# An antibody Fv against elastase inhibitor AFLEI

Our target is elastase inhibitor AFLEI from Aspergillus flavus: DPATCEKEAQFVKQELIGQPYTDAVANALQSNPIRVLHPGDMITMEYIASRLNIQVNENNEIISAHCA

We start from this Fv, its heavy chain (HC) and light chain (LC) each numbered sequentially: VH: QVQLVQSGAEVKKPGASVKVSCKGSGYTSRGYLMHWVRQAPGQRLEWIGEIFAGFGTTKYNQKFKGRVTLTVDISASTAYMELSSLRSEDTAVYYCARLEIVTAEEIWGQGTLVTVSS VL: DVVMTQSPLSLPVTPGEPASISCRSSQSLVNNGGFNSLNWYLQKPGQSPQLLIYGASNRASGVPDRFSGSGSGTDFTLKISRVEAEDVGVYYCMQTLQNPYTFGQGTKVEIK

All structures and binding outcomes here are computed, not measured.

## CDR-H2 and the other binding loops

Let's begin with HC phenylalanine 55 to leucine. The ring rests against Lys7, Glu8 and Phe11 (residues without HC or LC are the target's). The predicted effect on binding is neutral, so we keep the starting design. Leucine still reaches Glu8 and Phe11, suggesting the ring is dispensable.

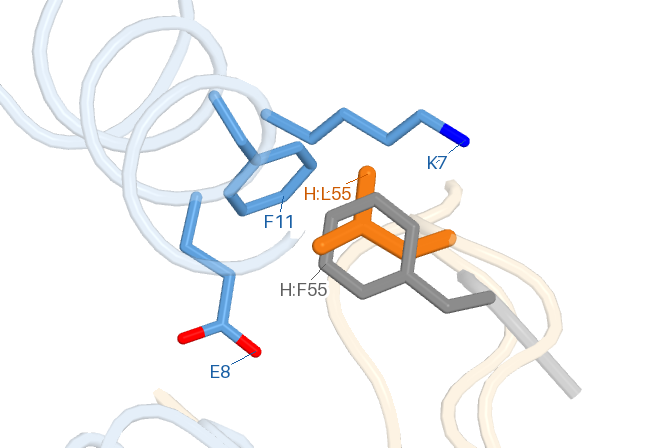
HC phenylalanine 55 to leucine near Lys7, Glu8 and Phe11, with the old side chain gray, the new orange and target residues blue. Throughout, dashed lines are the polar contacts of just the one model drawn; the discussion ignores those that don't recur across predictions.

Next come LC asparagine 32 to glycine, glycine 33 to alanine and threonine 96 to serine. The originals hydrogen-bond, respectively, to Tyr21 and Ile34, to His38, and to Asp23 and Asn27. This variant is predicted to lower affinity. LC Ser96 keeps its bonds, so those lost at the other two positions are likelier causes.

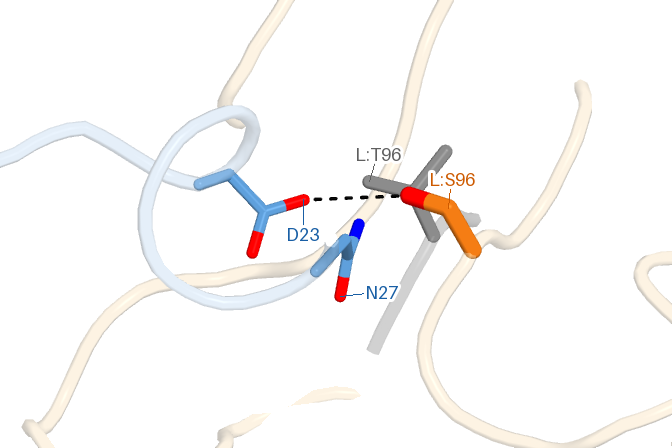
LC threonine 96 to serine, beside Asp23 and Asn27.

Now take HC alanine 104 to glutamate, where alanine makes no lasting contact. Predicted binding holds steady, and we keep alanine. Glutamate reaches Thr22 and Ala24, but the pose shifts, and losses elsewhere may cancel the gain.

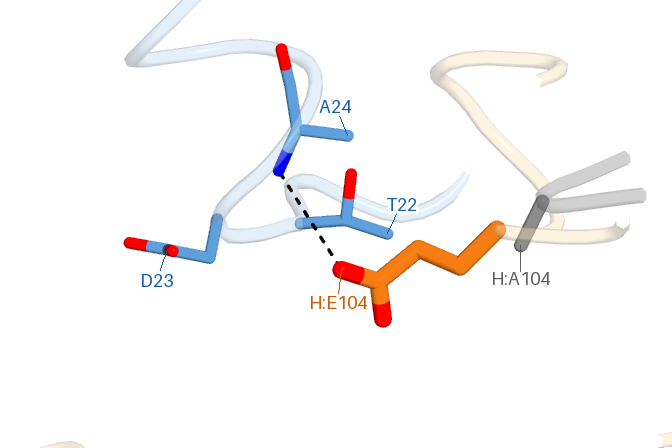
HC alanine 104 to glutamate, beside Thr22, Asp23 and Ala24.

Consider HC glutamate 50 to histidine, phenylalanine 55 to tryptophan and lysine 59 to histidine. The glutamate grazes Asn27, the ring covers the Phe11 helix, and the lysine bonds to Asn27's backbone. The computed call is unfavorable. Both histidines meet Asn27 and tryptophan reaches Ala28, but HC Leu33 and HC Ile101 lose Ala28, perhaps through crowding.

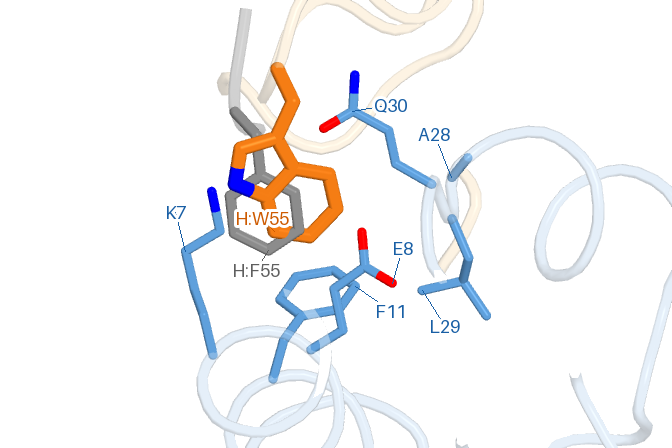
HC phenylalanine 55 to tryptophan, near Phe11 and Ala28.

We next combine HC phenylalanine 55 to histidine, HC threonine 57 to leucine and LC asparagine 32 to tyrosine, replacing contacts with the Phe11 helix, Gln30, Tyr21 and Ile34. Modelled affinity is far lower. No reliable pose emerges, so contacts cannot tell us why.

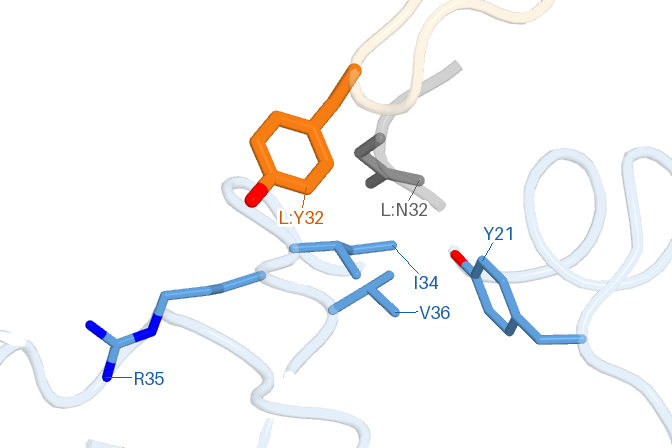
LC asparagine 32 to tyrosine, with Tyr21, Ile34 and Val36.

What about HC threonine 58 to histidine with LC threonine 96 to histidine? The first threonine brushes Gln30; the second bonds to Asp23 and Asn27. Predicted binding deteriorates sharply, with no trustworthy pose. A ring may not fit at LC 96, but neither substitution is tested alone.

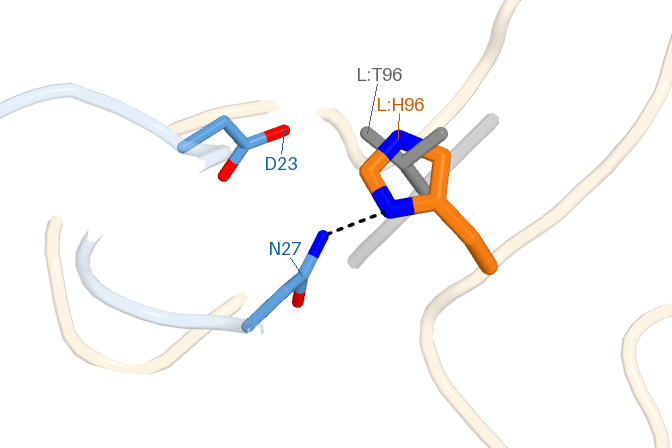
LC threonine 96 to histidine, with Asp23 and Asn27.

## CDR-H1 and CDR-L1

Still on the starting design, we change HC glycine 31 to asparagine and LC phenylalanine 35 to histidine. The glycine has no stable partner, and the phenylalanine leans on Asn60. The prediction is favorable, and both carry forward. Asparagine touches Phe11 and hydrogen-bonds to Glu15, while histidine keeps the Asn60 packing and adds a hydrogen bond. Either new polar pairing could help.

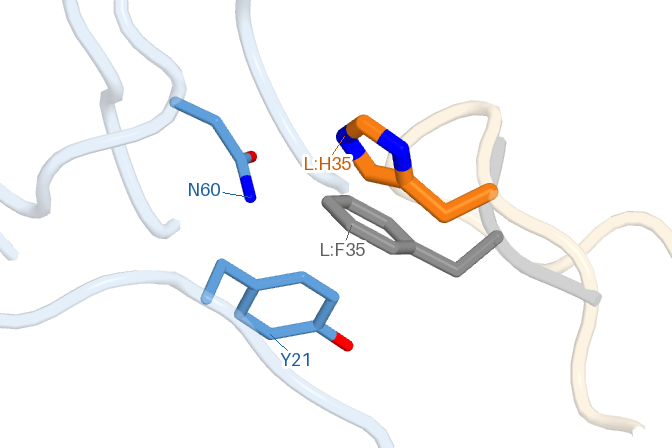
LC phenylalanine 35 to histidine, beside Tyr21 and Asn60.

Now come HC leucine 33 to tyrosine, LC asparagine 32 to tryptophan and LC tyrosine 101 to asparagine. The leucine touches Ala24, Asn27 and Ala28, the asparagine Ile34 and Val36, and the tyrosine Asn27. This variant is predicted to lower affinity greatly. Added bulk may be responsible, though the pose is too uncertain to say.

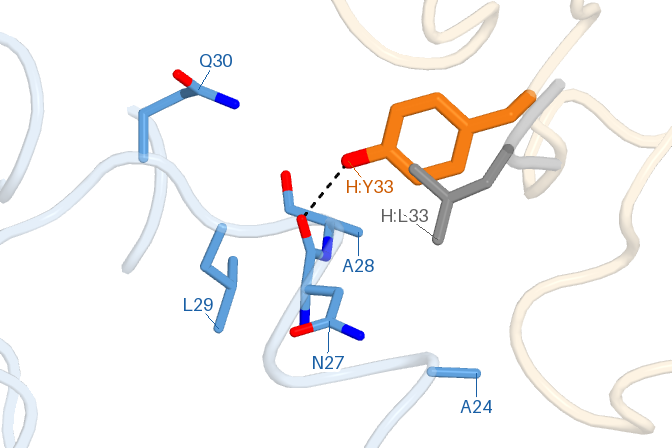
HC leucine 33 to tyrosine, with Ala24, Asn27 and Ala28.

Take LC glycine 33 to lysine, where glycine's backbone bonds to His38. Computed binding falls far below the best design so far. Lysine trades that bond for Tyr21 packing and a salt bridge with Asp23, while HC Leu33 loses Ala24 and Asn27. Reaching the acid may pull the interface out of register.

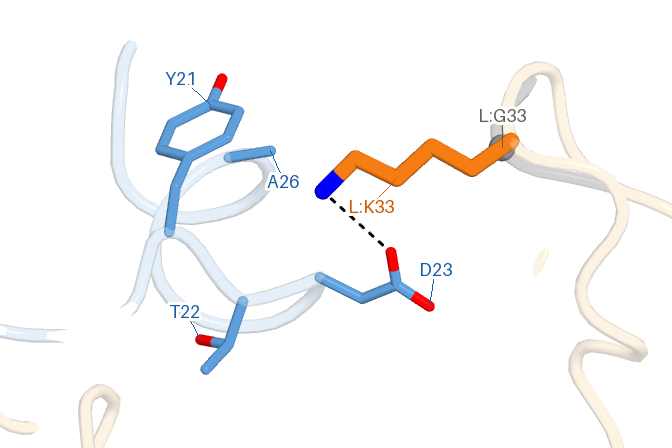
LC glycine 33 to lysine near Tyr21 and Asp23, with the old binder overlaid on the new pose.

Next are HC alanine 104 to glutamate, LC glycine 33 to glutamate and LC serine 37 to leucine. The alanine lacks a steady partner, the glycine bonds to His38, and the serine now bonds to Asp23. The computed call is favorable, and we keep all three. HC Glu104 meets Thr22 and Ala24, LC Glu33 lies against Val36 and bonds to His38, and LC Leu37 covers Asp23. The added packing plausibly outweighs repulsion between HC Glu104 and Asp23.

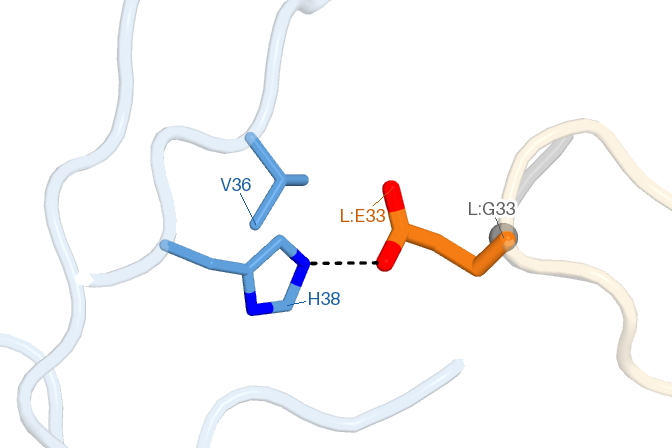
LC glycine 33 to glutamate near Val36 and His38, with the old binder overlaid on the new pose.

Then we try LC histidine 35 to lysine. Here the histidine touches and hydrogen-bonds to Asp23. Expected affinity is lower. Lysine forms a salt bridge with Asp23, but three HC residues lose contacts with Asn27, which may cost more than the charge pair returns.

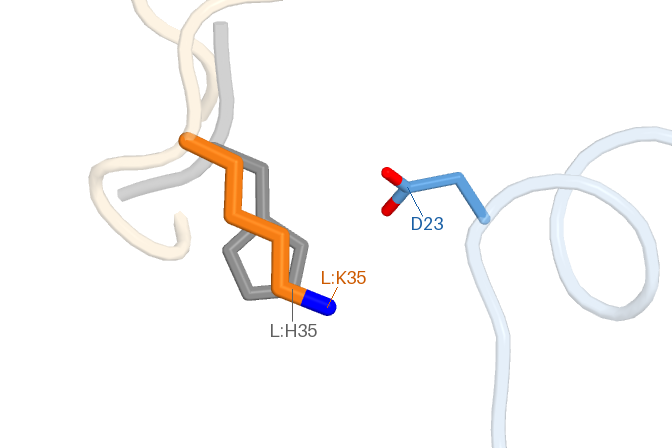
LC histidine 35 to lysine, beside Asp23.

## Around Phe11, Ala24 and His38

We return to HC phenylalanine 55 to leucine, with the ring again on Lys7, Glu8 and Phe11. Predicted binding improves over the best design so far, so leucine stays. It touches only Phe11, but HC Thr58 and HC Lys59 gain contacts with Gln30, perhaps because the loop settles differently. Notice that the same substitution is neutral in the starting design: context matters.

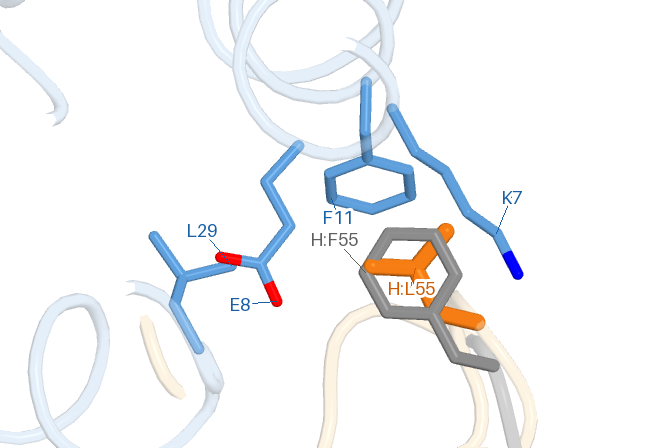
HC phenylalanine 55 to leucine, near Lys7, Glu8, Phe11 and Leu29.

Consider HC leucine 99 to tyrosine, HC isoleucine 101 to threonine and LC leucine 37 to glutamate. The leucines touch Ala24 and Asp23, respectively, and the isoleucine nestles among Leu16, Ala24, Val25 and Ala28. The prediction is strongly unfavorable. Tyrosine retains Ala24, but threonine misses Leu16 and Ala28, and glutamate sits near Asp23. Lost hydrophobic packing and charge repulsion are both plausible causes.

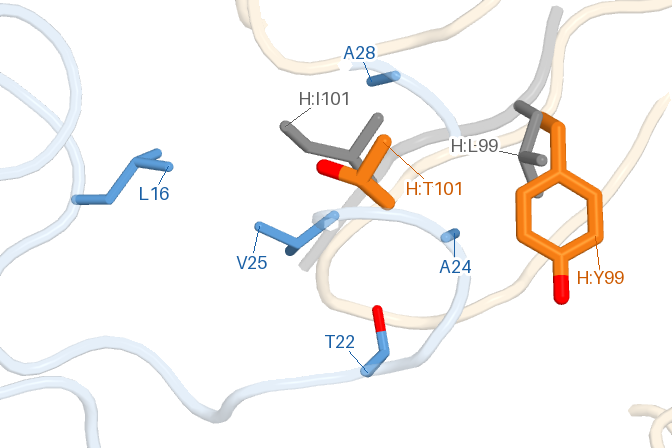
HC isoleucine 101 to threonine and leucine 99 to tyrosine, near Leu16, Ala24 and Ala28.

Now we change HC phenylalanine 52 to methionine, HC glutamate 104 to valine and LC glutamate 33 to histidine. Their respective partners are Phe11 and Ala28, Thr22 and Ala24, and Val36 and His38. This variant is modelled as affinity-lowering. Methionine keeps both partners, but valine loses Ala24 and histidine loses the His38 bond, either of which may matter.

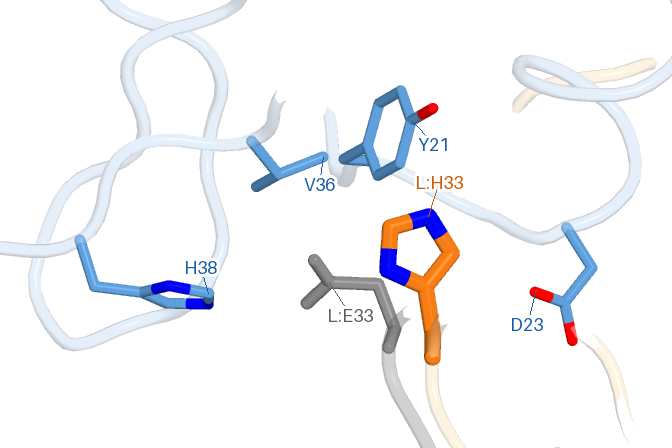
LC glutamate 33 to histidine, near Tyr21, Val36 and His38.

Next come HC asparagine 31 to methionine, HC glutamate 104 to glutamine and LC glutamate 33 to tryptophan. The asparagine now only skims Phe11, Glu15 and Leu16; the glutamates have the partners just described. Predicted binding holds steady, and none is kept. Methionine meets Phe11, glutamine retains Thr22 and Ala24, and tryptophan still bonds to His38, suggesting these contacts matter more than negative charge.

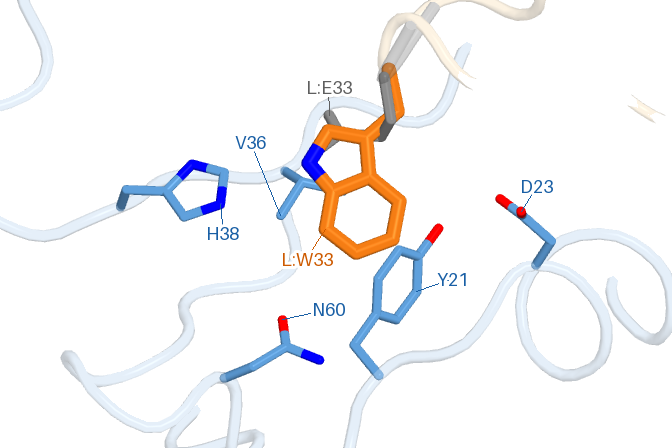
LC glutamate 33 to tryptophan, near Tyr21, Val36, His38 and Asn60.

What about HC glycine 54 to methionine, leucine 55 to tyrosine and lysine 59 to tyrosine? The glycine grazes Phe11, the leucine rests on it, and the lysine holds Asn27 and Gln30. The computed call is strongly unfavorable. With no dependable pose, overcrowding of CDR-H2 is only a guess.

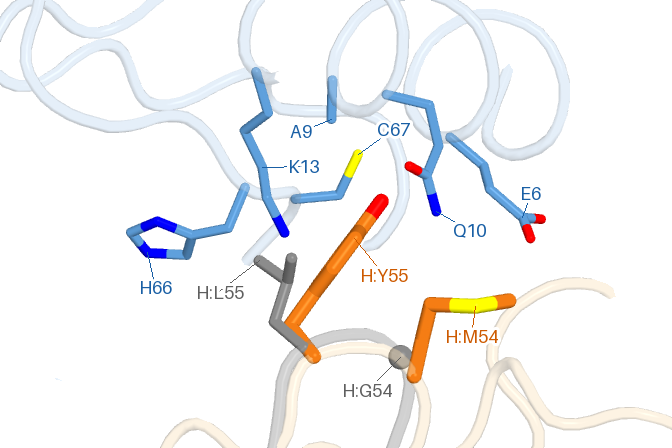
HC leucine 55 to tyrosine and glycine 54 to methionine, with Ala9, Gln10 and Lys13, and the old binder overlaid on the new pose.

## CDR-H3 and its neighbors

We pair HC glutamate 104 to arginine with LC leucine 37 to tyrosine. The glutamate lies on Thr22 and Ala24, the leucine on Asp23. Predicted affinity drops. Tyrosine touches Asp23 and Asn27, while arginine gives up the packing for a salt bridge with Asp23. HC Ile101 also loses Thr22 and Val25, so the loop may be dislodged.

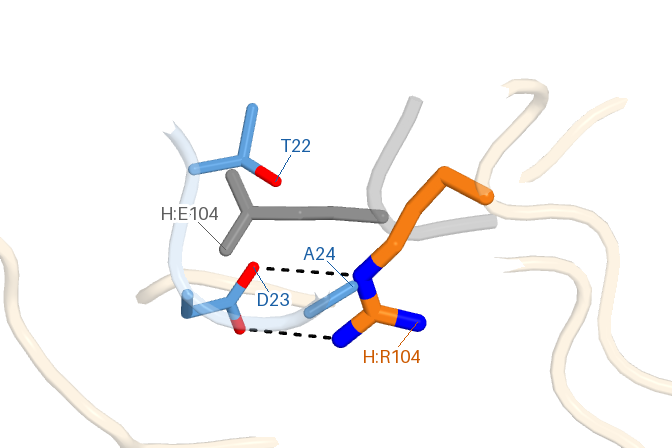
HC glutamate 104 to arginine, beside Thr22, Asp23 and Ala24.

Take HC valine 102 to threonine, where valine touches Gln19. Modelled binding stays level, and we keep valine. Threonine makes the same contact, probably because the two have similar shapes.

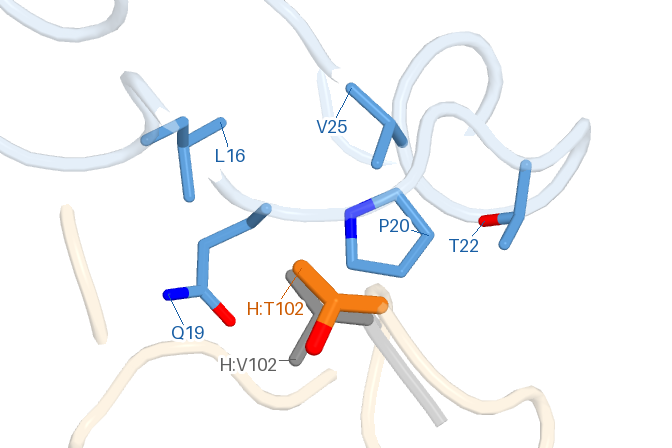
HC valine 102 to threonine, near Gln19 and Pro20.

Now consider HC leucine 33 to methionine, isoleucine 101 to histidine and glutamate 104 to isoleucine. Together the originals cover Leu16, Thr22, Ala24, Val25 and Ala28. Predicted binding deteriorates sharply. Histidine may suit this largely hydrophobic patch poorly, but we have no credible pose to check.

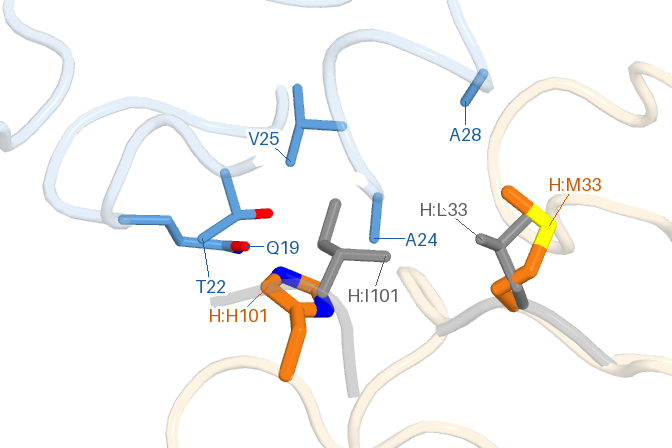
HC isoleucine 101 to histidine and leucine 33 to methionine, with Ala24, Val25 and Ala28, and the old binder overlaid on the new pose.

## The whole interface

The best design overall carries HC Asn31, HC Leu55, HC Glu104, LC Glu33, LC His35 and LC Leu37. It is predicted to bind far better than the start, through a confidently modelled interface.

Here is its sequence: VH: QVQLVQSGAEVKKPGASVKVSCKGSGYTSRNYLMHWVRQAPGQRLEWIGEIFAGLGTTKYNQKFKGRVTLTVDISASTAYMELSSLRSEDTAVYYCARLEIVTEEEIWGQGTLVTVSS VL: DVVMTQSPLSLPVTPGEPASISCRSSQSLVNNEGHNLLNWYLQKPGQSPQLLIYGASNRASGVPDRFSGSGSGTDFTLKISRVEAEDVGVYYCMQTLQNPYTFGQGTKVEIK

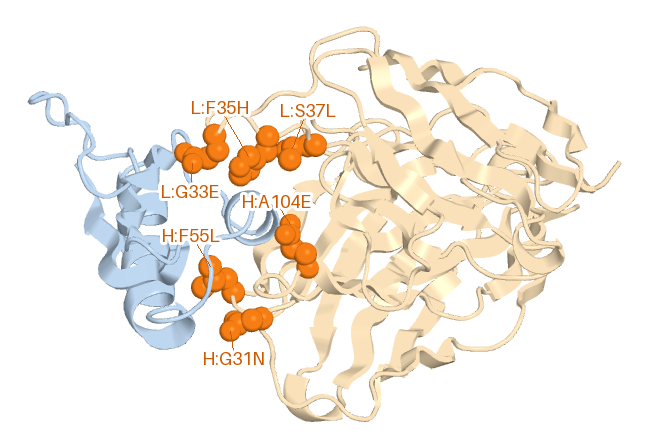
The final complex, with the target pale blue, the binder pale orange and substituted side chains as orange spheres.

So what does this target want? The predictions favor hydrophobic side chains on its helices: HC Ile101 among Leu16, Ala24, Val25 and Ala28, flanked by leucines at HC 33 and 99, with HC Phe52 and HC Leu55 on Phe11. At HC 104, they favor glutamate or glutamine spanning Thr22 and Ala24.

Around that core, they favor hydrogen bonds from LC 33 to His38, from HC Lys59 and a small LC 96 to Asn27, and from LC Asn31 and LC His35 to Asp23, with LC Leu37 packed alongside. They disfavor combinations that add bulky rings to CDR-H2 or LC 32, or make HC 101 polar. They also warn against reaching for Asp23 with lysine or arginine: every variant that gains that salt bridge loses contacts elsewhere and is predicted to bind worse.